# Covering the helical face of an ArsR-family regulator

## The surface and the starting binder

The target is an ArsR-family transcriptional regulator from *Rhodobacter* sp. SW2, possibly one domain of it. ArsR-family proteins typically bind DNA and release it in response to a signal such as a metal ion.

Target sequence: MLEQAEVTTAFLRAISHPARLVILCRLAEGPANVGDLEAFTGLPQAEVSKHLARLRADGLVAAERLGRARTYALTDMRASRIMRTLYCEFCAPESDQLV

The binder is an 85-residue miniprotein, and the work began from this design.

Starting binder sequence: SSELERLKKEAKKIVKAGDEEAALALIEEMAKSKAFKQTHKKLFSGMSEKQLRAVLPIVLFALMALHAAGEEEDVDEPIDDLFNN

The predicted pose of the binder on its target:
């Protein structure tokens, strides 16, 4: 059974939703708890939690035991690499002081 | 607002048609639109025009790709969500 097409489709569905895209961009920088994601996205906790549940169900995000609160991280190395590329080119703030 | 409704209607048409050039033009219009920027309180209202120009193509072209592949046949709902709080 070839599941790569399903993983690619789940990834496309995730980034086709602006809230989930922004959550994925933040998680590409490193793990984050729900509070970090609320601050980054400006969305209420319930909405962030709903999107995280969807991303977990799709296999893109997992809860980790890093610290006291539940911390979320990208589970897929390919998704992490893709999001880092997109983050550098499209999602990062325009304050590019290194170039 | 009538600007939001116009942009939403155009987005649905463009995504279903798979019209890449029209999508790029719409993205420029959306990125400049104050009405659009206010749809998701801090999600979009905290983004600069440049950040919107980075995010919107990803969202729209992903929907176009899903629609073309038959994976997302009802793009109206995701587009409604894009334009609603």
């Amino acid at each position: 059974m070839l599941e790569q097409a399903e993983v690619t489709t789940a990834f496309l569905r995730a980034i086709s939703h602006p809230a989930r895209l922004v959550i994925l961009c933040r998680l590409a920088e490193g793990p984050a708890n729900v509070g970090d994601l609320e601050a980054f996205t400006g969305l209420p906790q319930a909405e962030v939690s709903k999107h995280l549940a969807r991303l977990r169900a799709d296999g893109l995000v997992a809860a980790e035991r890093l610290g006291r609160a539940r911390t979320y991280a990208l589970t897929d190395m390919r998704a992490s690499r893709i999001m880092r590329t997109l983050y550098c080119e499209f999602c990062a703030p325009e304050s590019d002081q290194l170039v | 607002s009538s600007e939001l409704e116009r942009l939403k209607k155009e987005a649905k048409k463009i995504v279903k048609a798979g019209d890449e050039e029209a999508a790029l033009a719409l993205i420029e219009e959306m990125a400049k639109s104050k009405a659009f920027k206010q749809t998701h309180k801090k999600l979009f209202s905290g983004m600069s025009e440049k950040q919107l120009r980075a995010v919107l193509p990803i969202v729209l072209f992903a929907l176009m790709a899903l629609h073309a592949a038959g994976e997302e046949e009802d793009v109206d709902e995701p587009i409604d969500d894009l334009f609603n709080n």

The target surface it covers is mostly helical and mixed in character. Its center is greasy, with L12, I15, P18, A19, L21 and V22 on one stretch and L86, F90 and C91 on another. Around that lie polar and charged residues: T9, R13, S16 and H17, the T41-G42-L43 segment, and E47 and R54.

In the starting model, binder helix 4 placed L43 against the target's P18, A19 and V22, and F44 against P18. Helix 5 ran along the surface, with I58 on I15, L21 and F90, V59 on S16 and P18, and L66 on L12 and R13. At the edges, binder K50 paired with the target's E94, and E71 and E72 with R13.

Both the structures and the verdicts here were computed: a prediction model judged each interface, and no assay was run. Substitutions were tried in turn on the parent sequence, meaning the best design so far.

## Helices 4 and 5 over P18, I15 and L12

The first candidate carried L43Q+F44V+A54S+E72W. In the parent sequence, L43 covered the target's P18, A19 and V22, F44 lay on P18, A54 touched F90, and E72 formed a salt bridge with R13. L43Q+F44V+A54S+E72W on the target: probable impairment, and a large one. The model could not place this binder with confidence, so there are no new contacts to read. Glutamine is polar where leucine met greasy residues, and tryptophan cannot replace a charge pair with R13. Either may have contributed, but the four changes cannot be separated. The parent sequence stayed.

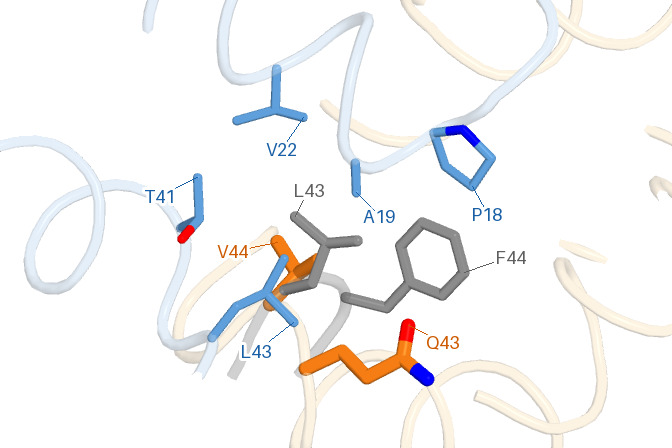
Close-up of L43Q and F44V laid onto the earlier design's pose, with the old side chains gray, the new ones orange and target residues P18, A19, V22, T41 and L43 blue. Only one of the repeated predictions is pictured each time, with dashes for its possible hydrogen bonds; the text goes by what most predictions agree on, which may be fewer bonds.

The next candidate combined Q51T+V59L+L66Y+E71K. Q51 only grazed the target's F90, C91, A92 and P93. V59 sat on S16 and P18, L66 on L12 and R13, and E71 touched T9 while holding R13 through a salt bridge and a hydrogen bond from its own backbone. The sequence containing these four substitutions was predicted to bind the target much more loosely, and the parent was kept. Again no reliable pose emerged. One plausible factor is E71K, which sets a positive charge near the positive R13, though the other three changes may matter as much.

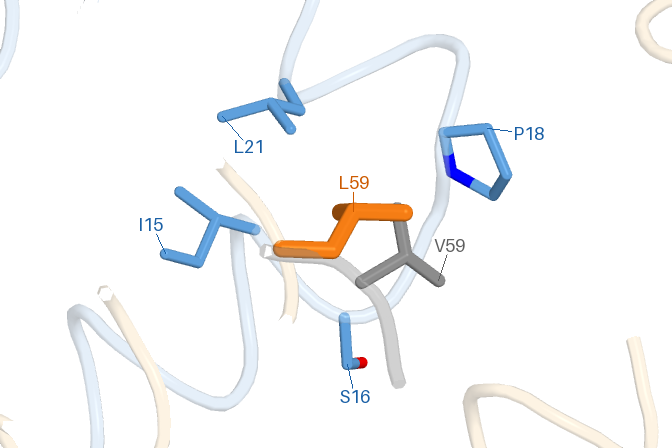
Close-up of V59L, with target residues I15, S16, P18 and L21.

K50M+I58K+L66M+E71K came next. K50 paired with the target's E94, I58 was buried against I15, L21 and F90, and L66 and E71 held the L12, T9 and R13 edge as before. Per the model, this set probably impairs recognition of the target, by a wide margin, so the parent sequence stood. The pose was too uncertain to interpret. I58K would put a charge among greasy side chains, and E71K would again oppose R13; both fit the result, and neither is proven by it.

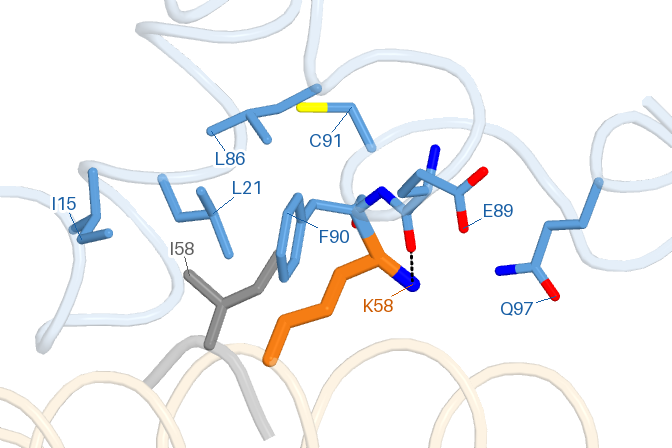
Close-up of I58K, with target residues I15, L21, L86, E89, F90, C91 and Q97.

## Position 44 and the T41-G42-L43 segment

F44M was tried alone. F44 had rested on the target's P18. F44M, applied to this binder, was predicted to yield a tighter binder of the target, and it became the new parent. M44 now met V22, F40 and C91, with a backbone-to-backbone hydrogen bond to T41. The whole pose shifted: binder H40 and V55 reached P18, and binder L43 added the target's own L43, while E71 lost its contacts with T9 and R13. Methionine is greasy and flexible, which probably suits this apolar neighborhood, although the shift means the gain need not come from position 44 itself.

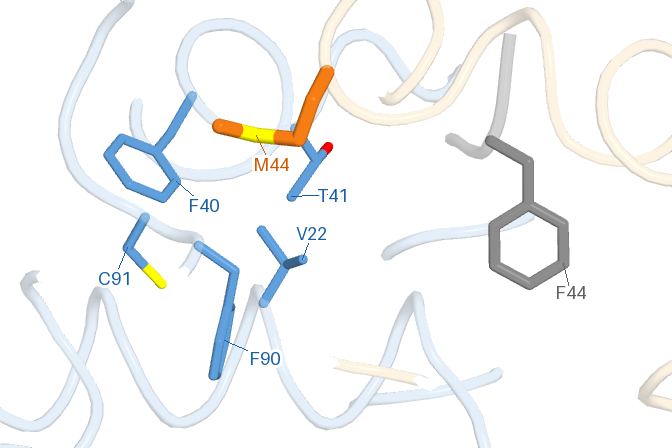
Close-up of F44M, with the old binder laid onto the new pose and target residues V22, F40, T41, F90 and C91.

The following candidate held H40W+K42R+A62V+E73R. H40 lay on the target's P18, K42 skimmed the stretch from T41 to P44 and E47, A62 touched I15, and E73 sat near R13. H40W+K42R+A62V+E73R on the target: probable impairment, again large, and the parent was retained. No trustworthy pose was returned. E73R would bring like charges together at R13, a reasonable suspect, but the added bulk at 40 and 62 cannot be excluded.

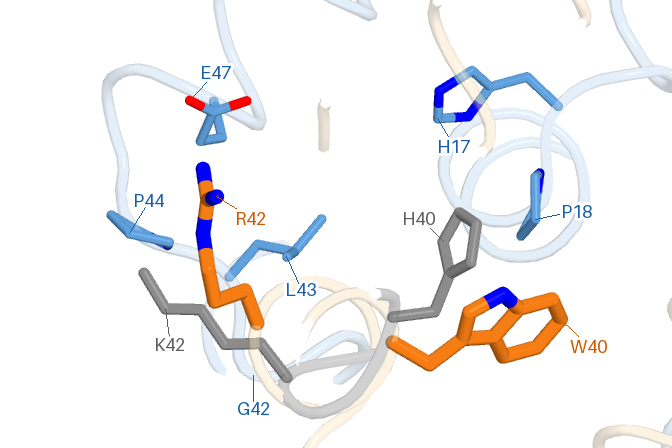
Close-up of K42R and H40W, with target residues H17, P18, G42, L43, P44 and E47.

## The far side of helix 5 and the P18 contacts

F61K was a single substitution on helix 5, at a position with no lasting contact with the target. The sequence containing F61K was predicted to bind the target more loosely, a plain loss, and it was not adopted. K61 made no lasting contact either, so the interface does not explain the result.

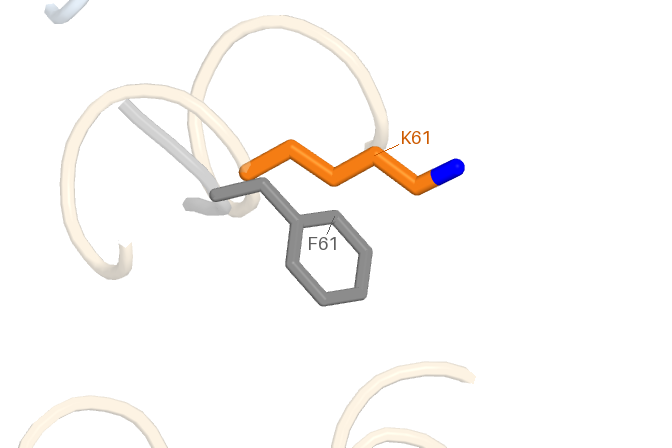
Close-up of F61K, where no target residue is close enough to be drawn.

L43D+Q51T+D81A+L82V was next. Binder L43 covered the target's P18, A19, V22 and L43, Q51 grazed F90, D81 formed a salt bridge with R54, and L82 sat on P18. Per the model, the set probably impairs recognition of the target, and strongly; the parent stayed in place. D43 had no steady contact left, T51 skimmed C91, and A81 and V82 both touched P18. The pose moved, bringing M47 to V22, V55 to L21 and E71 to T9, but H40 left P18 and M44 lost V22 and its bond to T41. A charged side chain is a poor match for the greasy patch under position 43, and the R54 salt bridge was lost too; the two effects cannot be told apart.

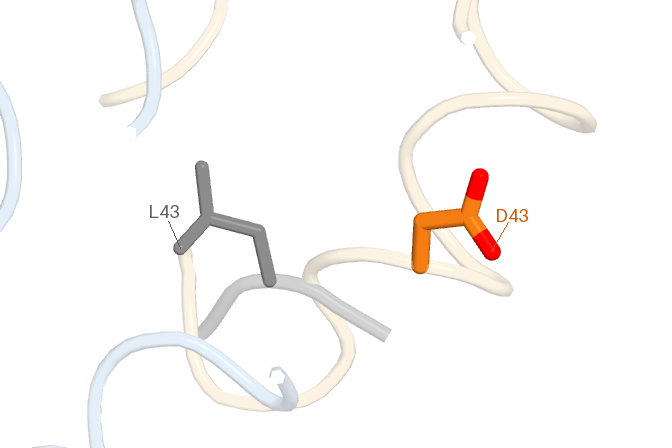
Close-up of L43D, with the old binder laid onto the new pose and no target residue close enough to be drawn.

K42E+M44F+L63A+P78A followed. K42 skimmed the target's T41 to P44 and E47, M44 held V22, F40 and C91 and bonded to T41, L63 lay on S16, and P78 brushed S16. This combination, applied to the binder, was predicted to yield a tighter binder of the target, and it became the parent sequence. F44 returned to P18, E42 grazed T41, G42 and L43, and A63 and A78 only brushed S16. Elsewhere, L43 reached T41, E71 reached T9 and D74 met R13, while V55 left P18 and L66 left T9 and R13. The acidic D74 beside the basic R13 is a sensible pairing, but no one of the four changes can claim the gain.

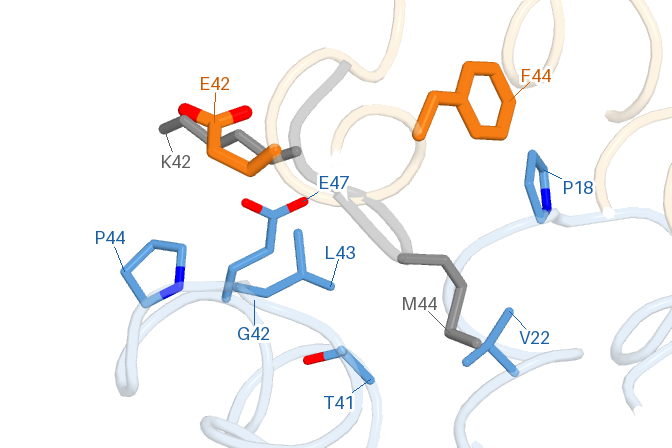
Close-up of K42E and M44F, with target residues P18, V22, T41, G42, L43, P44 and E47.

## Helix 5 along S16 and the turn at T9

L43M+V55I+I58L+F61Y made mostly conservative changes. L43 covered the target's P18, A19, V22 and T41, V55 grazed L21, F90 and C91, I58 was buried against I15, L21, L86 and F90, and F61 touched nothing steadily. L43M+V55I+I58L+F61Y on the target: probable impairment, a large one, so the parent was unchanged. The model gave no dependable pose. Since the three contacting positions stayed greasy, loss of apolar character is not the answer; altered side-chain shape may be, but the contacts cannot show it.

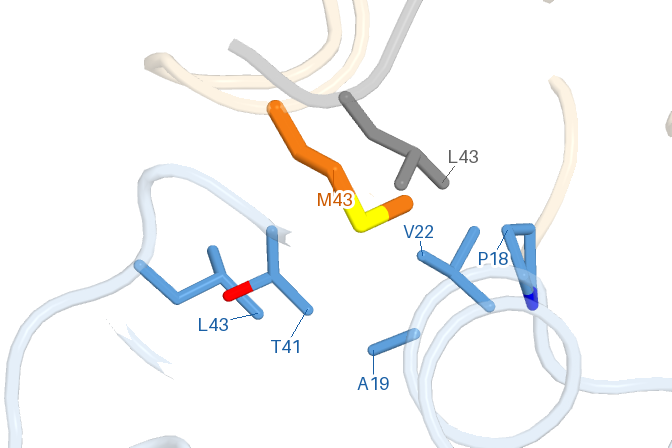
Close-up of L43M, with target residues P18, A19, V22, T41 and L43.

F61K+A63L+E71G came next. F61 had no steady contact, A63 brushed the target's S16, and E71 lay against T9. The sequence containing these changes was predicted to bind the target far more loosely, and it was set aside. L63 did settle on S16, but G71 no longer reached T9, I58 lost I15 and L86, and A62 lost S16. Glycine has no side chain with which to touch T9, which may be part of the cause.

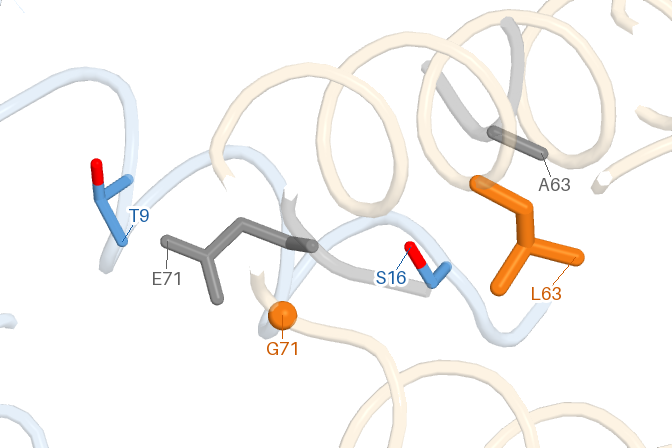
Close-up of A63L and E71G, with target residues T9 and S16.

P57T+F61K+A63L shared two of those substitutions and kept E71. P57 and F61 made no steady contact with the target, and A63 brushed S16. Per the model, this set probably enhances recognition of the target, and it became the parent sequence. T57 and K61 still touched nothing steadily, while L63 lay on S16, where leucine offers more surface than alanine. The comparison with the previous candidate casts suspicion on E71G, though P57T also separates the two.

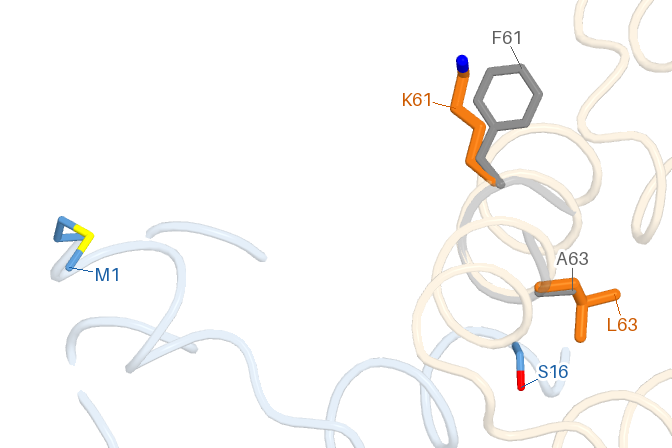
Close-up of A63L and F61K, with target residues M1 and S16.

E42V+L63A+L66E was tried on that parent. E42 grazed the target's T41, G42 and L43, L63 covered S16, and L66 sat on L12. These changes, applied to this binder, were predicted to yield a much looser binder of the target, and the parent was kept. No firm pose came back. Glutamate is a poor partner for the greasy L12, a likely contributor among three.

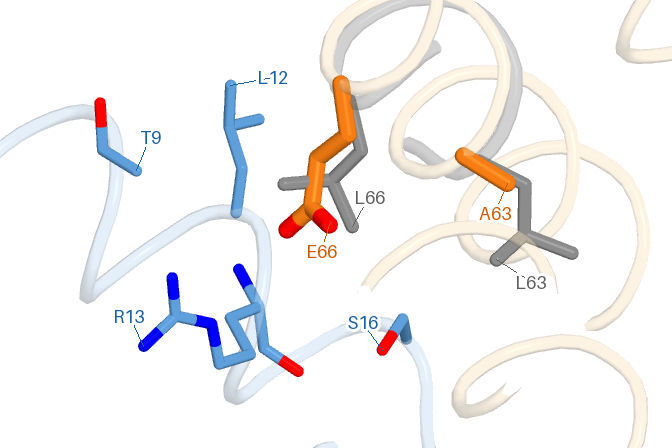
Close-up of L66E and L63A, with target residues T9, L12, R13 and S16.

## The edge formed by T9, L12 and R13

L66F tested one position alone. L66 rested on the target's L12. L66F on the target: probable impairment, plain rather than large, and the substitution was dropped. F66 touched more residues nearby, namely T9, L12 and R13, yet V55 lost L21, D74 lost its packing against R13 and D81 lost H17. The larger ring may have gained locally at the expense of its neighbors.

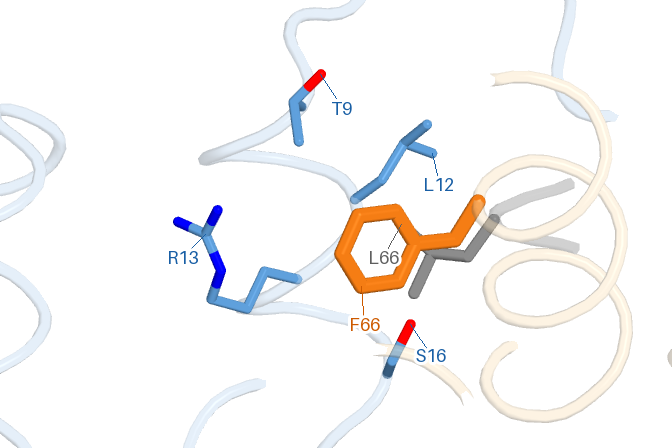
Close-up of L66F, with target residues T9, L12, R13 and S16.

E42K+V59T+A78F spanned three sites. E42 grazed the target's T41, G42 and L43, V59 covered S16 and P18, and A78 brushed S16. The sequence containing them was predicted to bind the target far more loosely, leaving the parent in place. K42 settled on G42 and F78 reached R13, S16 and R54, but T59 kept only S16, and D74 no longer lay against R13. Threonine is more polar than valine and so less suited to P18, one possible reason among several.

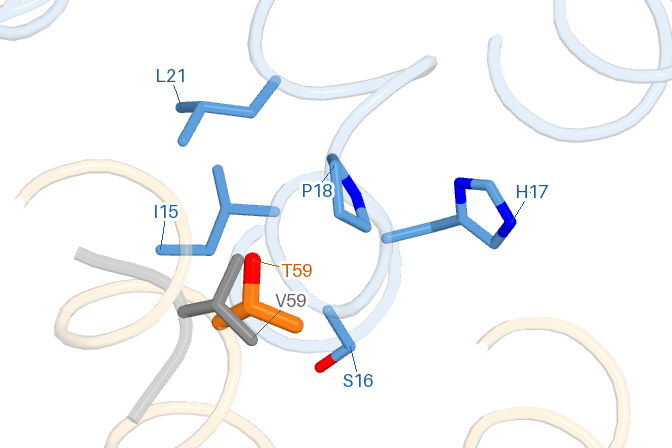
Close-up of V59T, with target residues I15, S16, H17, P18 and L21.

L63H+L66H+E71T changed the same edge. L63 lay on the target's S16, L66 on L12 and E71 on T9. Per the model, the trio probably impairs recognition of the target, with a large effect, so it was not kept. H63 formed a side-chain hydrogen bond to the backbone of S16, H66 touched T9, L12 and R13, and E73 gained a salt bridge with R13. Against that, T71 only skimmed T9, D74 lost its packing and salt bridge with R13, and D81 left H17. Exchanging two greasy leucines for polar histidines probably cost more than the new polar contacts returned.

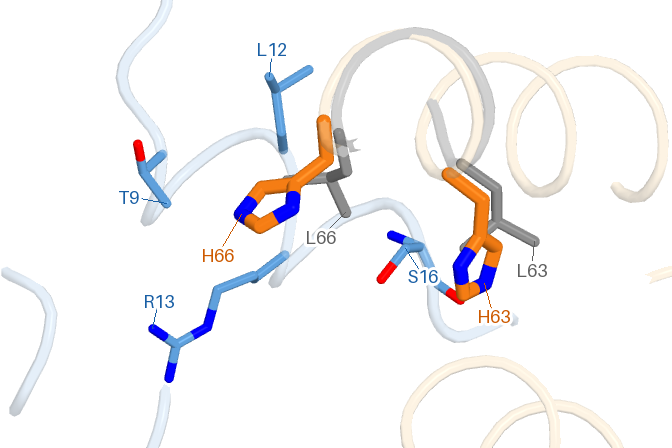
Close-up of L66H and L63H, with target residues T9, L12, R13 and S16.

## P18 and the helix ends

F44W changed one aromatic residue for another over the target's P18. F44W, applied to this binder, was predicted to yield a binder of the target equivalent to the parent sequence, which therefore stayed. W44 lay on P18 just as F44 had, and a broad aromatic surface probably suits proline in either form.

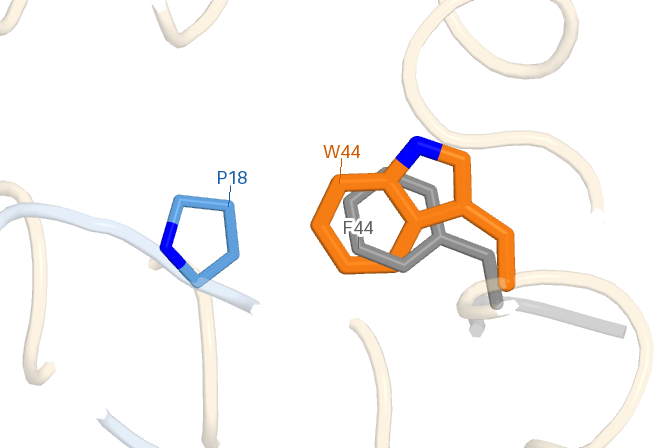
Close-up of F44W, with target residue P18.

A54Y+V55Y+E77W+N85R added bulk at several points. A54 made no steady contact, V55 lay on the target's P18 and L21, E77 grazed R54, and N85 grazed E47. A54Y+V55Y+E77W+N85R on the target: probable impairment, and a large one, with the parent retained. The pose could not be trusted. Two neighboring tyrosines may be too bulky for this part of helix 5, but the other changes cloud the point.

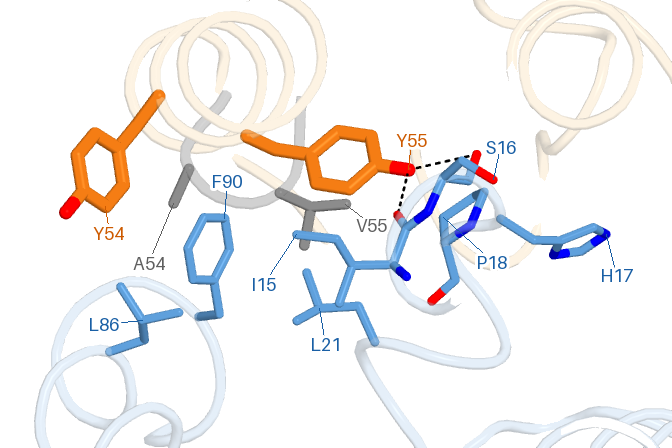
Close-up of V55Y and A54Y, with target residues I15, S16, H17, P18, L21, L86 and F90.

L43F+A65I+L66T+D81E came next. L43 covered the target's P18, A19, V22 and T41, A65 and L66 both touched L12, and D81 lay against H17. The sequence containing these four was predicted to bind the target much more loosely and was not carried forward. With no confident placement, the cause stays open; swapping L66 for a smaller, more polar threonine beside L12 is one candidate.

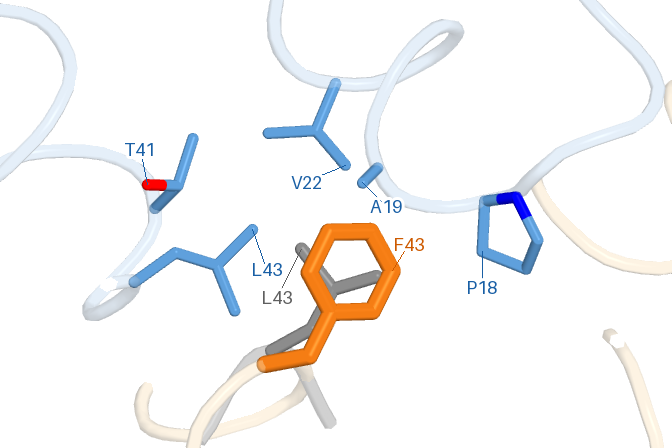
Close-up of L43F, with target residues P18, A19, V22, T41 and L43.

A65L enlarged a small side chain lying on the target's L12. Per the model, A65L probably leaves recognition of the target intact, so the parent sequence was kept. L65 met L12 as A65 had, and the extra greasy surface brought no predicted benefit.

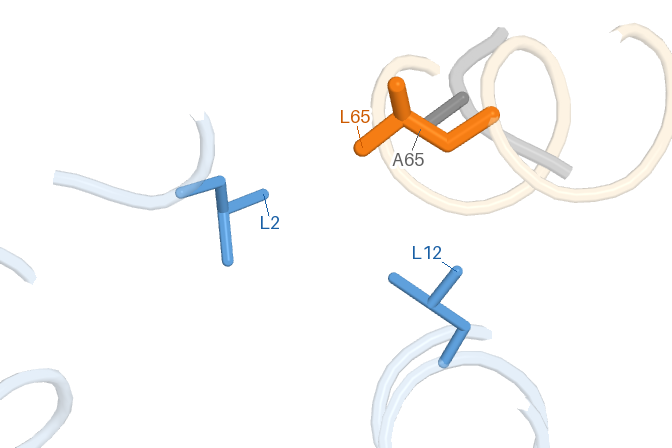
Close-up of A65L, with target residues L2 and L12.

## The complete interface

The best design overall was the parent created by P57T+F61K+A63L. Relative to the start it carries K42E, P57T, F61K and P78A; positions 44 and 63 changed along the way and returned to phenylalanine and leucine. It was predicted to bind far better than the starting design, in a confident pose.

Final binder sequence: SSELERLKKEAKKIVKAGDEEAALALIEEMAKSKAFKQTHKELFSGMSEKQLRAVLTIVLKALMALHAAGEEEDVDEAIDDLFNN

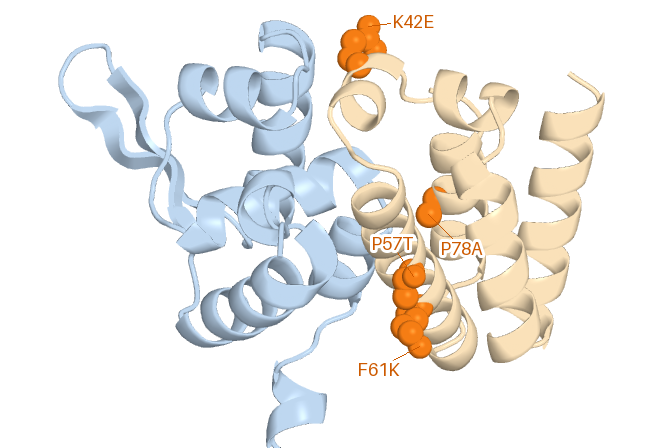
The whole final complex, with the target pale blue, the binder pale orange and the side chains that differ from the start shown as orange spheres.

## What this target wants from a binder

The predictions favor a greasy core on helices 4 and 5. Binder L43, over the target's P18, A19, V22 and T41, looks least replaceable: glutamine, aspartate, methionine and phenylalanine all appeared in heavily losing sets, though never alone. Position 44 is more forgiving. It wants a large apolar side chain, and phenylalanine, methionine and tryptophan all served. I58 and V59 should probably stay as they are, since each replacement tried fell in a losing group.

At the L12 edge, leucine is favored at 66. Phenylalanine alone was worse, and tyrosine, methionine, glutamate, histidine and threonine all came in losing combinations. Position 65 accepts alanine or leucine equally. Leucine at 63 covers S16 well, but alanine there also featured in one improved set, so that preference is softer.

Around T9 and R13, acidic side chains make sense. E71 touches T9, and lysine, glycine and threonine in its place all accompanied large losses. D74 pairs with R13 in the final model but was never varied itself.

The predictions advise against polar or charged groups in the greasy center, positive charge near R13, and bulky additions that may disturb neighboring contacts. They also counsel caution away from the interface: F61K was worse alone on an earlier parent, yet formed part of a later improvement, and the contacts explain neither result.